# Editing a minibinder against an NTF2 family protein

The target is a nuclear transport factor 2 (NTF2) family protein from Sphingomonadales, possibly just one domain of it. The site spans several strands, a helix, two loops and the C-terminal tail. A structure prediction model produced all the structures and binding outcomes here, and none is measured.

Target sequence: MNYPIVHRCIAAALMLTPLAACGSPSDQTAQKAESAVDKAAIANQVKGIAKDVVTAFNAGDAEKAVGFNAPDFIQMFHGQANADNAANLESARSQLADPAAKLAVSDEKVDVSEDGDMAVYTSSYLYDFTDPASNEPVTELGNWVMIFRRQADGSMKIYREIISDTPPADAAG

Starting binder: GNYMNRSELLKELEKAFKKMSKEEAEEILEIVKELGKKARKSPRLYPFYHFLANIINILQKVIEEK

The predicted pose of the binder on its target:
């Protein structure tokens, strides 16, 4: 099954979830208080996962780049069918067949739910690739959204990914 | 009427491209490349860029297999 090379698949989290969920004895007591979810720790965990996705993608490791998402993972990108885990892996393989493929992020933000069971990651992305139309190196800019959900084992996994590329601002003059 | 989403359409296009001669597919590839270049740079046409890029990639693979 051949998926398009077009950057529909900025890889979902491929990393094993960090084991560093709240574990300190003193912080566990604070975390058990009614509003004591350690949102900063969860936000750092989520940013760490996003960084590991980018690192794996830039290392050319398609399987690690798509990793084990939540079982119900879906990627959404305009003009394409929603992609489950299998489709996402095939797309990552197609993207990484291009040696120019390179992903960078900036302006990362994480918002953690009141109960700490969900988090929303957003960033701006820059994706370099070889434009198949021109065979020239080009850059796509856009917004990257990943929605994390806490699993039964306590780990955070990506269950939704949304990619919103930014059209050129002035190419049409 | 009958219609397909873009992913289903890409699969049907691939079947059609496989039935063409190499020369016919190469002619279509050049046309789609020109459209892709315009779409990449045009805010109004940009929503079609990724679909066109997908078609180009399919054509290149099919042509290489001929």
């Amino acid at each position: 099954m051949n998926y398009p090379i077009v950057h529909r698949c900025i890889a979902a989290a491929l990393m094993l979830t960090p084991l560093a969920a709240c574990g300190s004895p003193s912080d566990q007591t604070a975390q058990k208080a009614e509003s004591a979810v350690d949102k900063a720790a969860i936000a750092n965990q989520v940013k760490g996962i996003a960084k590991d996705v980018v690192t794996a993608f830039n290392a050319g490791d398609a399987e690690k780049a798509v990793g084990f998402n939540a079982p119900d993972f879906i990627q959404m990108f305009h003009g394409q069918a929603n992609a489950d885990n299998a489709a996402n892996l095939e797309s990552a393989r197609s993207q990484l067949a291009d040696p120019a493929a390179k992903l960078a992020v900036s302006d990362e933000k994480v918002d953690v739910s009141e109960d700490g069971d969900m988090a929303v990651y957003t960033s701006s992305y820059l994706y370099d690739f070889t434009d198949p139309a021109s065979n020239e190196p080009v850059t796509e800019l856009g917004n990257w959204v990943m929605i994390f959900r806490r699993q039964a084992d306590g780990s955070m996994k990506i269950y939704r990914e949304i990619i919103s590329d930014t059209p050129p601002a002035d190419a049409a003059g | 009427g009958n219609y397909m989403n873009r992913s289903e359409l890409l699969k049907e296009l691939e079947k059609a491209f496989k039935k063409m001669s190499k020369e016919e597919a190469e002619e279509i590839l050049e046309i789609v490349k020109e459209l892709g270049k315009k779409a990449r740079k045009s805010p109004r046409l940009y929503p079609f860029y990724h679909f066109l890029a997908n078609i180009i990639n399919i054509l290149q693979k099919v042509i290489e297999e001929k």

The binder has 66 residues and three helices; residues numbered 75 or higher belong to the target. Each mutant is made from, and compared with, the best design so far, called the parent sequence.

## Helices 1 and 2

What does E14->K do in helix 1? It is predicted to improve binding and joins the parent sequence. Neither side chain holds a steady contact with the target, so contacts don't explain the gain. The charge reversal may act indirectly, perhaps by suiting this acidic target.

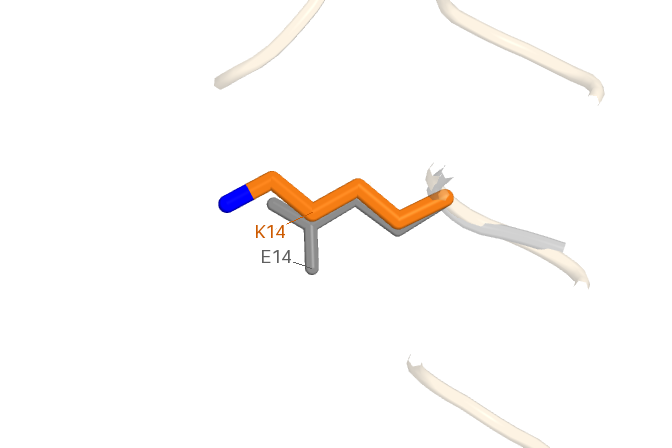
E14->K, with the old binder overlaid on the new pose, the old side chain gray and the new orange; target residues, blue in other close-ups, are too distant to draw. The close-ups each come from a single predicted structure, whose polar contacts are dashed; the discussion ignores those that don't recur across predictions.

How about R6->K in helix 1 with K41->R in helix 2? The pair underperforms in silico. R6 hydrogen-bonds to the target's Q75 and the backbone of A81 and N82, while K6 only rests against G79. Position 41 loses a faint touch on the tail. Arginine's broader hydrogen-bonding head may matter at 6, though the edits aren't separated.

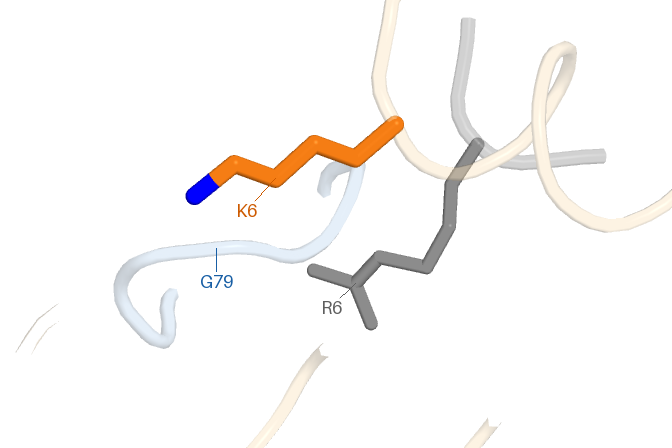
R6->K near target G79, with the old binder overlaid.

What happens with R40->Y in helix 2 and P43->K in the following loop? The calculation disfavors them. Y40 keeps V138 and adds P168 and a hydrogen bond to T139's backbone, while K43 gains a backbone bond with A172. These added contacts leave the setback unexplained.

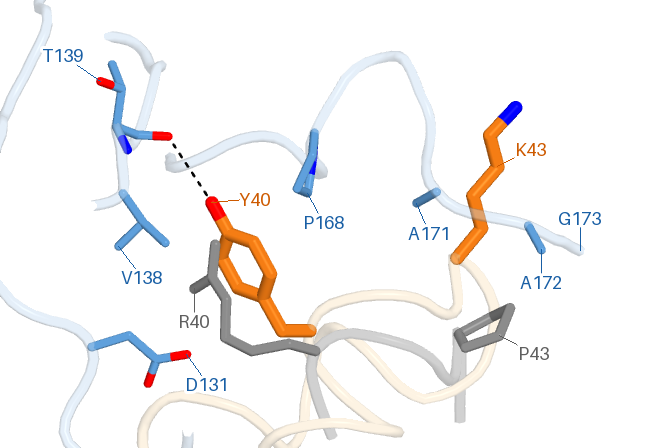
R40->Y and P43->K near target V138, T139, P168 and A172.

## Helix 3 and its neighbors

How does Y46->S fare in helix 3? It is predicted to impair binding severely. Serine still hydrogen-bonds to the target's D165, but gives up tyrosine's packing against D165, P167, P168 and A171, and H50 loses its own bond to D165. Aromatic rings stack well on prolines, and a hydroxyl alone appears to be a poor substitute.

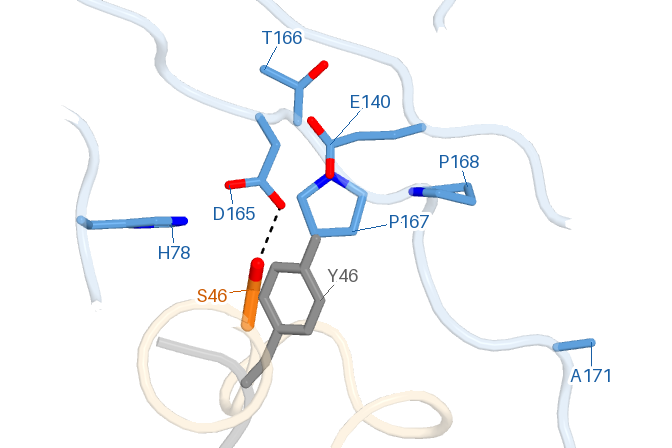
Y46->S beside target D165, P167 and P168.

And A39->L in helix 2 with P47->E in helix 3? This mutant underperforms badly in silico. Both positions only graze the target to begin with, but Y49 now loses F129 and H50 loses its bond to E140. Extra bulk or a lost proline may unsettle helix 3.

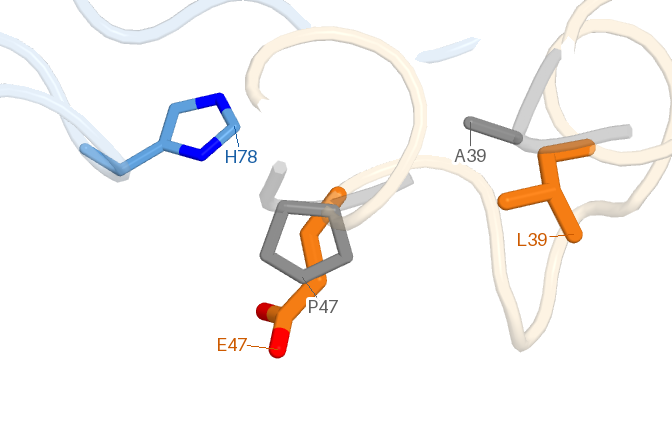
P47->E and A39->L, with target H78.

What about R6->L together with K41->F? The calculation strongly disfavors them. L6 still lies against Q80 and A81, but arginine's hydrogen bonds disappear, as does H50's bond to D165. F41 merely brushes A171. This polar loop plausibly wants more than a greasy side chain.

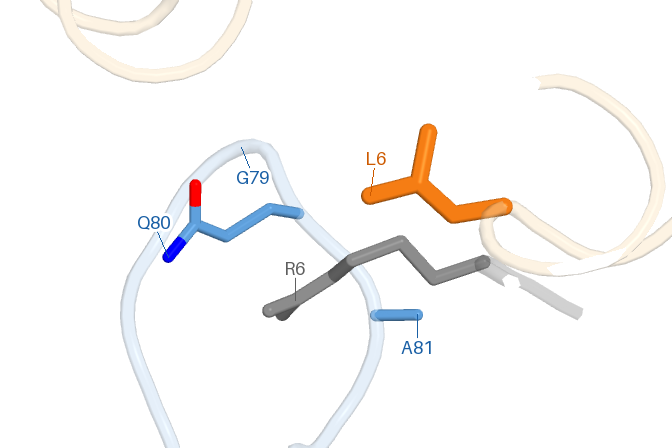
R6->L near target G79, Q80 and A81, with the old binder overlaid.

What does H50->R do in helix 3? It is predicted to impair binding. Histidine sits against F77 and Q80 and hydrogen-bonds to both E140 and D165; arginine keeps only F77. Positive charge might seem ideal near two acids, but the compact ring probably fits between them better.

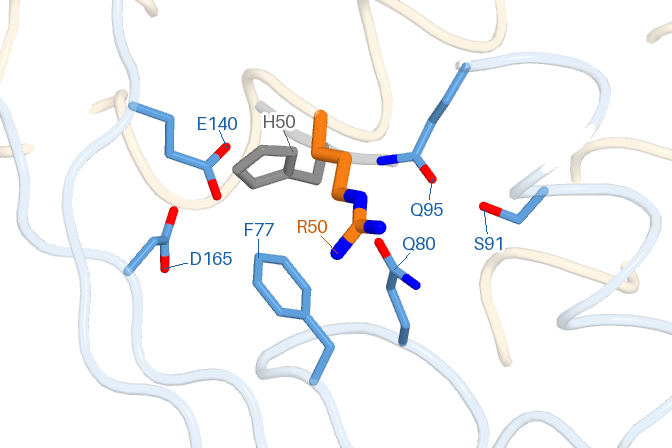
H50->R among target F77, Q80, E140 and D165.

How do R40->S and helix 3's Y49->W fare together? They underperform by a wide margin in silico. W49 preserves tyrosine's contacts with F129 and D131 and adds V138, which the short S40 no longer reaches. H50 also loses its bond to D165. Tryptophan's own effect can't be separated from the loss of arginine.

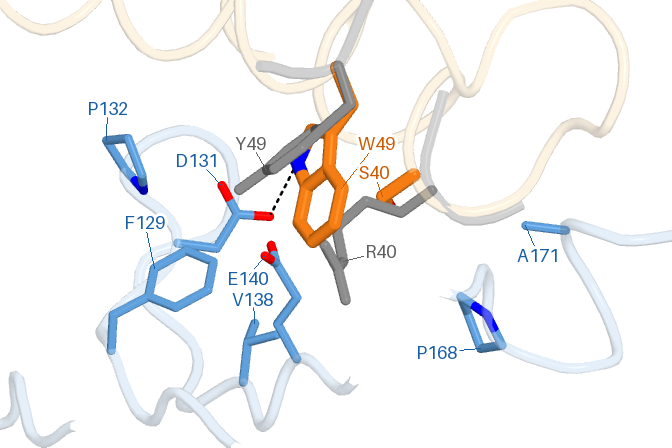
Y49->W and R40->S near target F129, D131 and V138.

## The binder's loop and the target's tail

What comes of P43->R in the loop with A53->V in helix 3? The calculation favors the pair, and both enter the parent sequence. R43 keeps proline's contacts with A171 and G173, adds P167, and hydrogen-bonds to the backbone of A171, A172 and G173. V53 meets P132, as alanine did. Unlike proline, arginine can donate hydrogen bonds, which may help hold the tail, although either edit could be responsible.

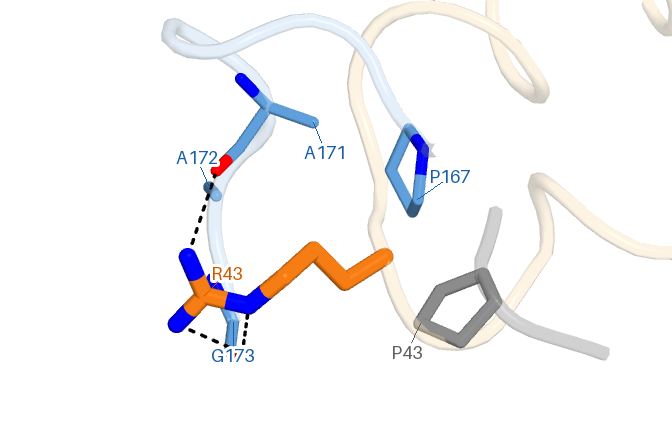
P43->R beside target P167, A171, A172 and G173.

What about R43->V with Y46->H? Together they are predicted to impair binding sharply. V43 hardly reaches the tail and makes none of arginine's hydrogen bonds. H46 keeps the D165 bond and P167 but loses T166 and P168. Both smaller side chains seem to leave the tail less supported.

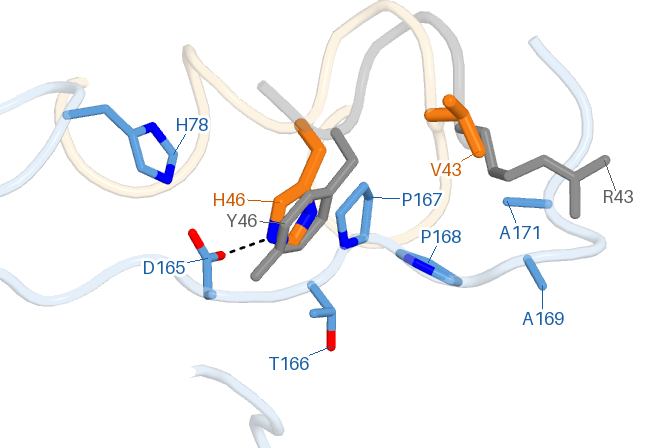
Y46->H and R43->V along target D165 to P168 and A171.

## Facing the target's strands

How do K33->R and R40->K, both in helix 2, perform? The calculation disfavors them heavily. R33 keeps A133 and gains a hydrogen bond to P132's backbone. K40 touches V138 and P168 but loses arginine's bond to the backbone of T139.

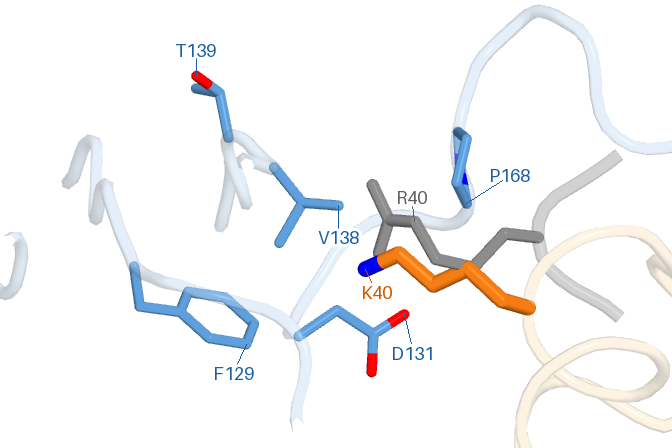
R40->K near target V138, T139 and P168.

And R40->K alone? It too falls far short of the parent sequence in silico, with the same lost T139 bond. This edit is therefore enough for a large setback without K33->R. Since lysine preserves the charge, arginine's reach and flat hydrogen-bonding head likely matter.

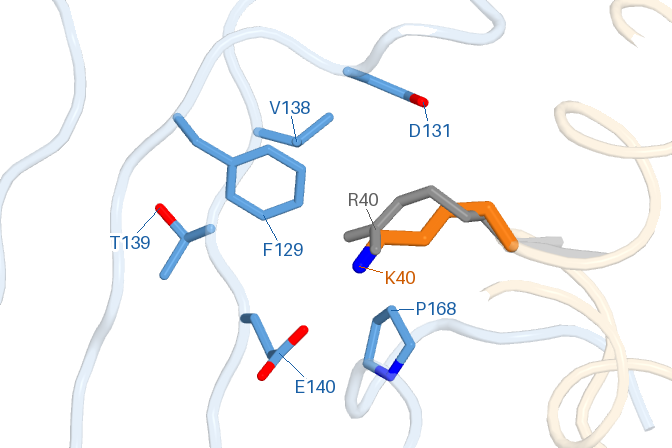
R40->K with target D131, V138, T139 and E140.

What happens with S42->N in the loop and H50->K? The mutant is predicted to impair binding. Position 42 skims A171 and A172 either way. K50 keeps F77 and forms a salt bridge with E140, but has no bond to D165. As with arginine, a long cation seems a poor stand-in for histidine.

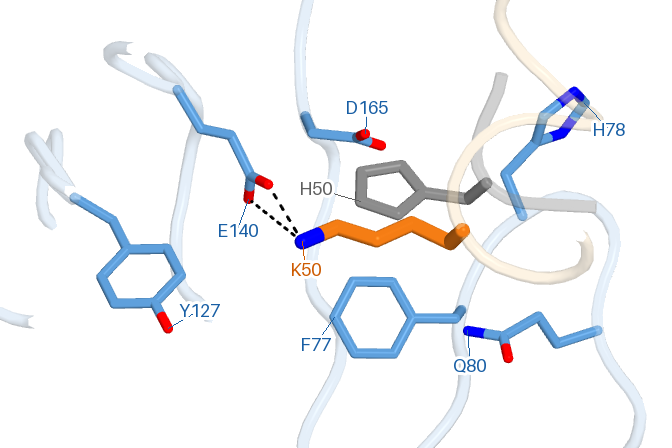
H50->K among target F77, Q80, E140 and D165.

How does R40->Y do alongside F51->H in helix 3? The calculation strongly disfavors it. Y40 retains V138 and the T139 bond, and H51 gains a bond to H78's backbone, but R6 loses G79 and Y49 loses F129. Both Y40 mutants underperform while making the T139 bond, so that bond alone appears insufficient.

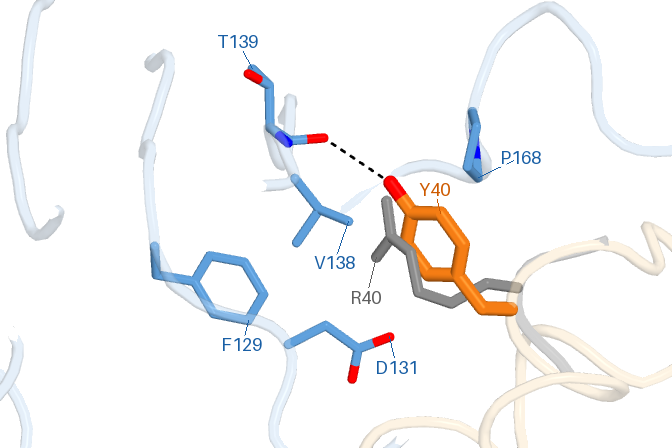
R40->Y near target V138, T139 and P168.

## Along the loop and helix 3

What do R43->L and Y46->N do together? They underperform markedly in silico. Each is left touching only P167, without the hydrogen bonds to the tail's backbone or D165. Leucine's side chain can't donate such bonds, and asparagine lacks tyrosine's broad face.

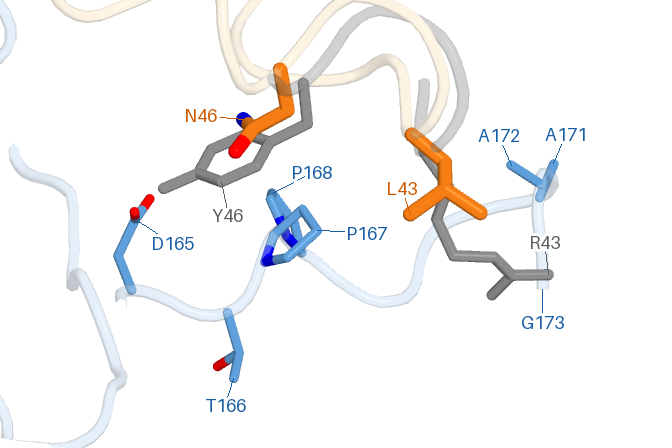
Y46->N and R43->L along target D165 to P168 and A171 to G173.

What about R43->M with Y49->V? A large impairment of binding is predicted. M43 preserves the tail packing and the A172 backbone bond, though not the bonds to A171 and G173. V49 has no steady contact, abandoning F129 and D131, and R40 switches from T139 to D131. The missing aromatic ring is a likely contributor.

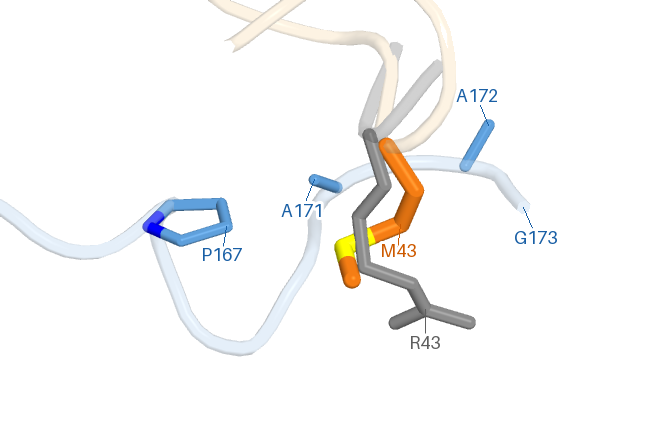
R43->M beside target P167, A171, A172 and G173.

How does S42->N fare with N57->W in helix 3? The pair outperforms the parent sequence in silico and is carried forward. N42 still only skims the tail. Where N57 grazed P132, W57 packs against it and reaches S91, S94 and Q95 on the target's helix. That broad new contact is the likelier cause, though it isn't tested alone. The gain comes despite R40 losing its T139 bond and H50 its D165 bond.

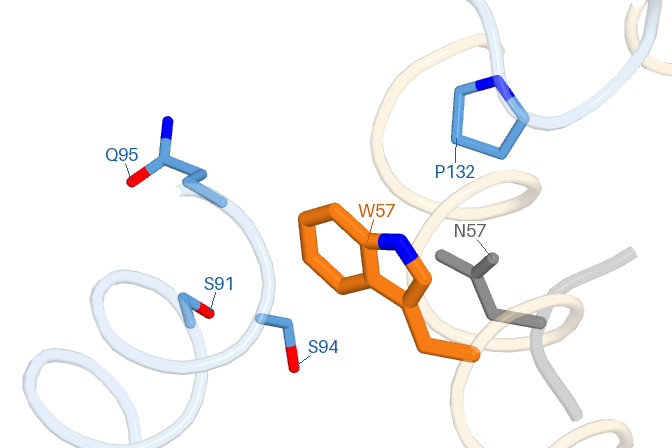
N57->W against target S91, S94, Q95 and P132.

What comes of S7->N in helix 1 with Y49->V? The calculation disfavors them by a wide margin. N7 trades serine's hydrogen bond to D84 for contact with A81, and V49 again loses F129 and D131. The binder shifts, and R6 leaves Q80 and A81. Two large setbacks sharing V49 suggest that valine is too small here.

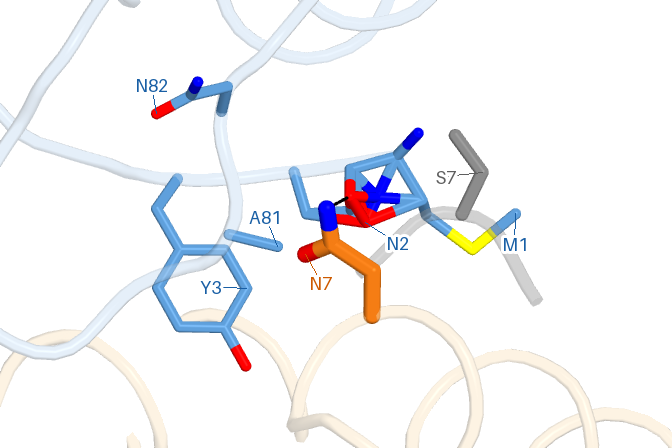
S7->N near target A81 and N82, with the old binder overlaid.

And M4->Q, near the binder's N-terminus, with Y46->R? This mutant is predicted to impair binding. Position 4 remains marginal. R46 forms a salt bridge with D165 and keeps P167, but loses H78, T166 and P168, while K41 and R43 release A172. Charge pairing apparently doesn't replace the ring's packing.

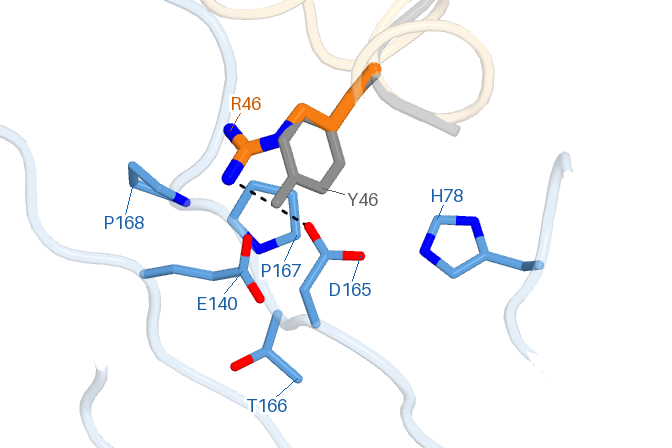
Y46->R among target H78, D165, T166, P167 and P168.

## What this target wants

The best design carries E14->K, S42->N, P43->R, A53->V and N57->W. It far outperforms the start in silico, with a confidently predicted interface.

Final binder: GNYMNRSELLKELKKAFKKMSKEEAEEILEIVKELGKKARKNRRLYPFYHFLVNIIWILQKVIEEK

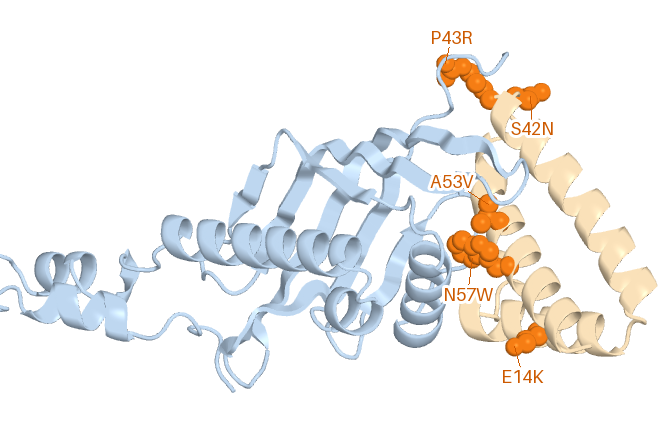
The final complex, with the target pale blue, the binder pale orange and the changed side chains as orange spheres.

The predictions favor a row of rings on helix 3: tyrosine at 46 to cover the tail's prolines and bond to D165, tyrosine at 49 against F129 and D131, histidine at 50 between F77 and E140, and probably tryptophan at 57 to span P132 and the target's helix.

Around these, they favor arginines at 40 against V138, at 43 along the tail and at 6 beside the Q80 to A83 loop, plus lysine at 14, away from the interface. The evidence is firmest for 14, 40, 46 and 50, where single edits are tested.

The calculations argue against shrinking the tyrosines, replacing H50 with a long cation, or treating lysine as equivalent to arginine. An extra hydrogen bond or salt bridge is no guarantee either, since several mutants gain one and still underperform in silico.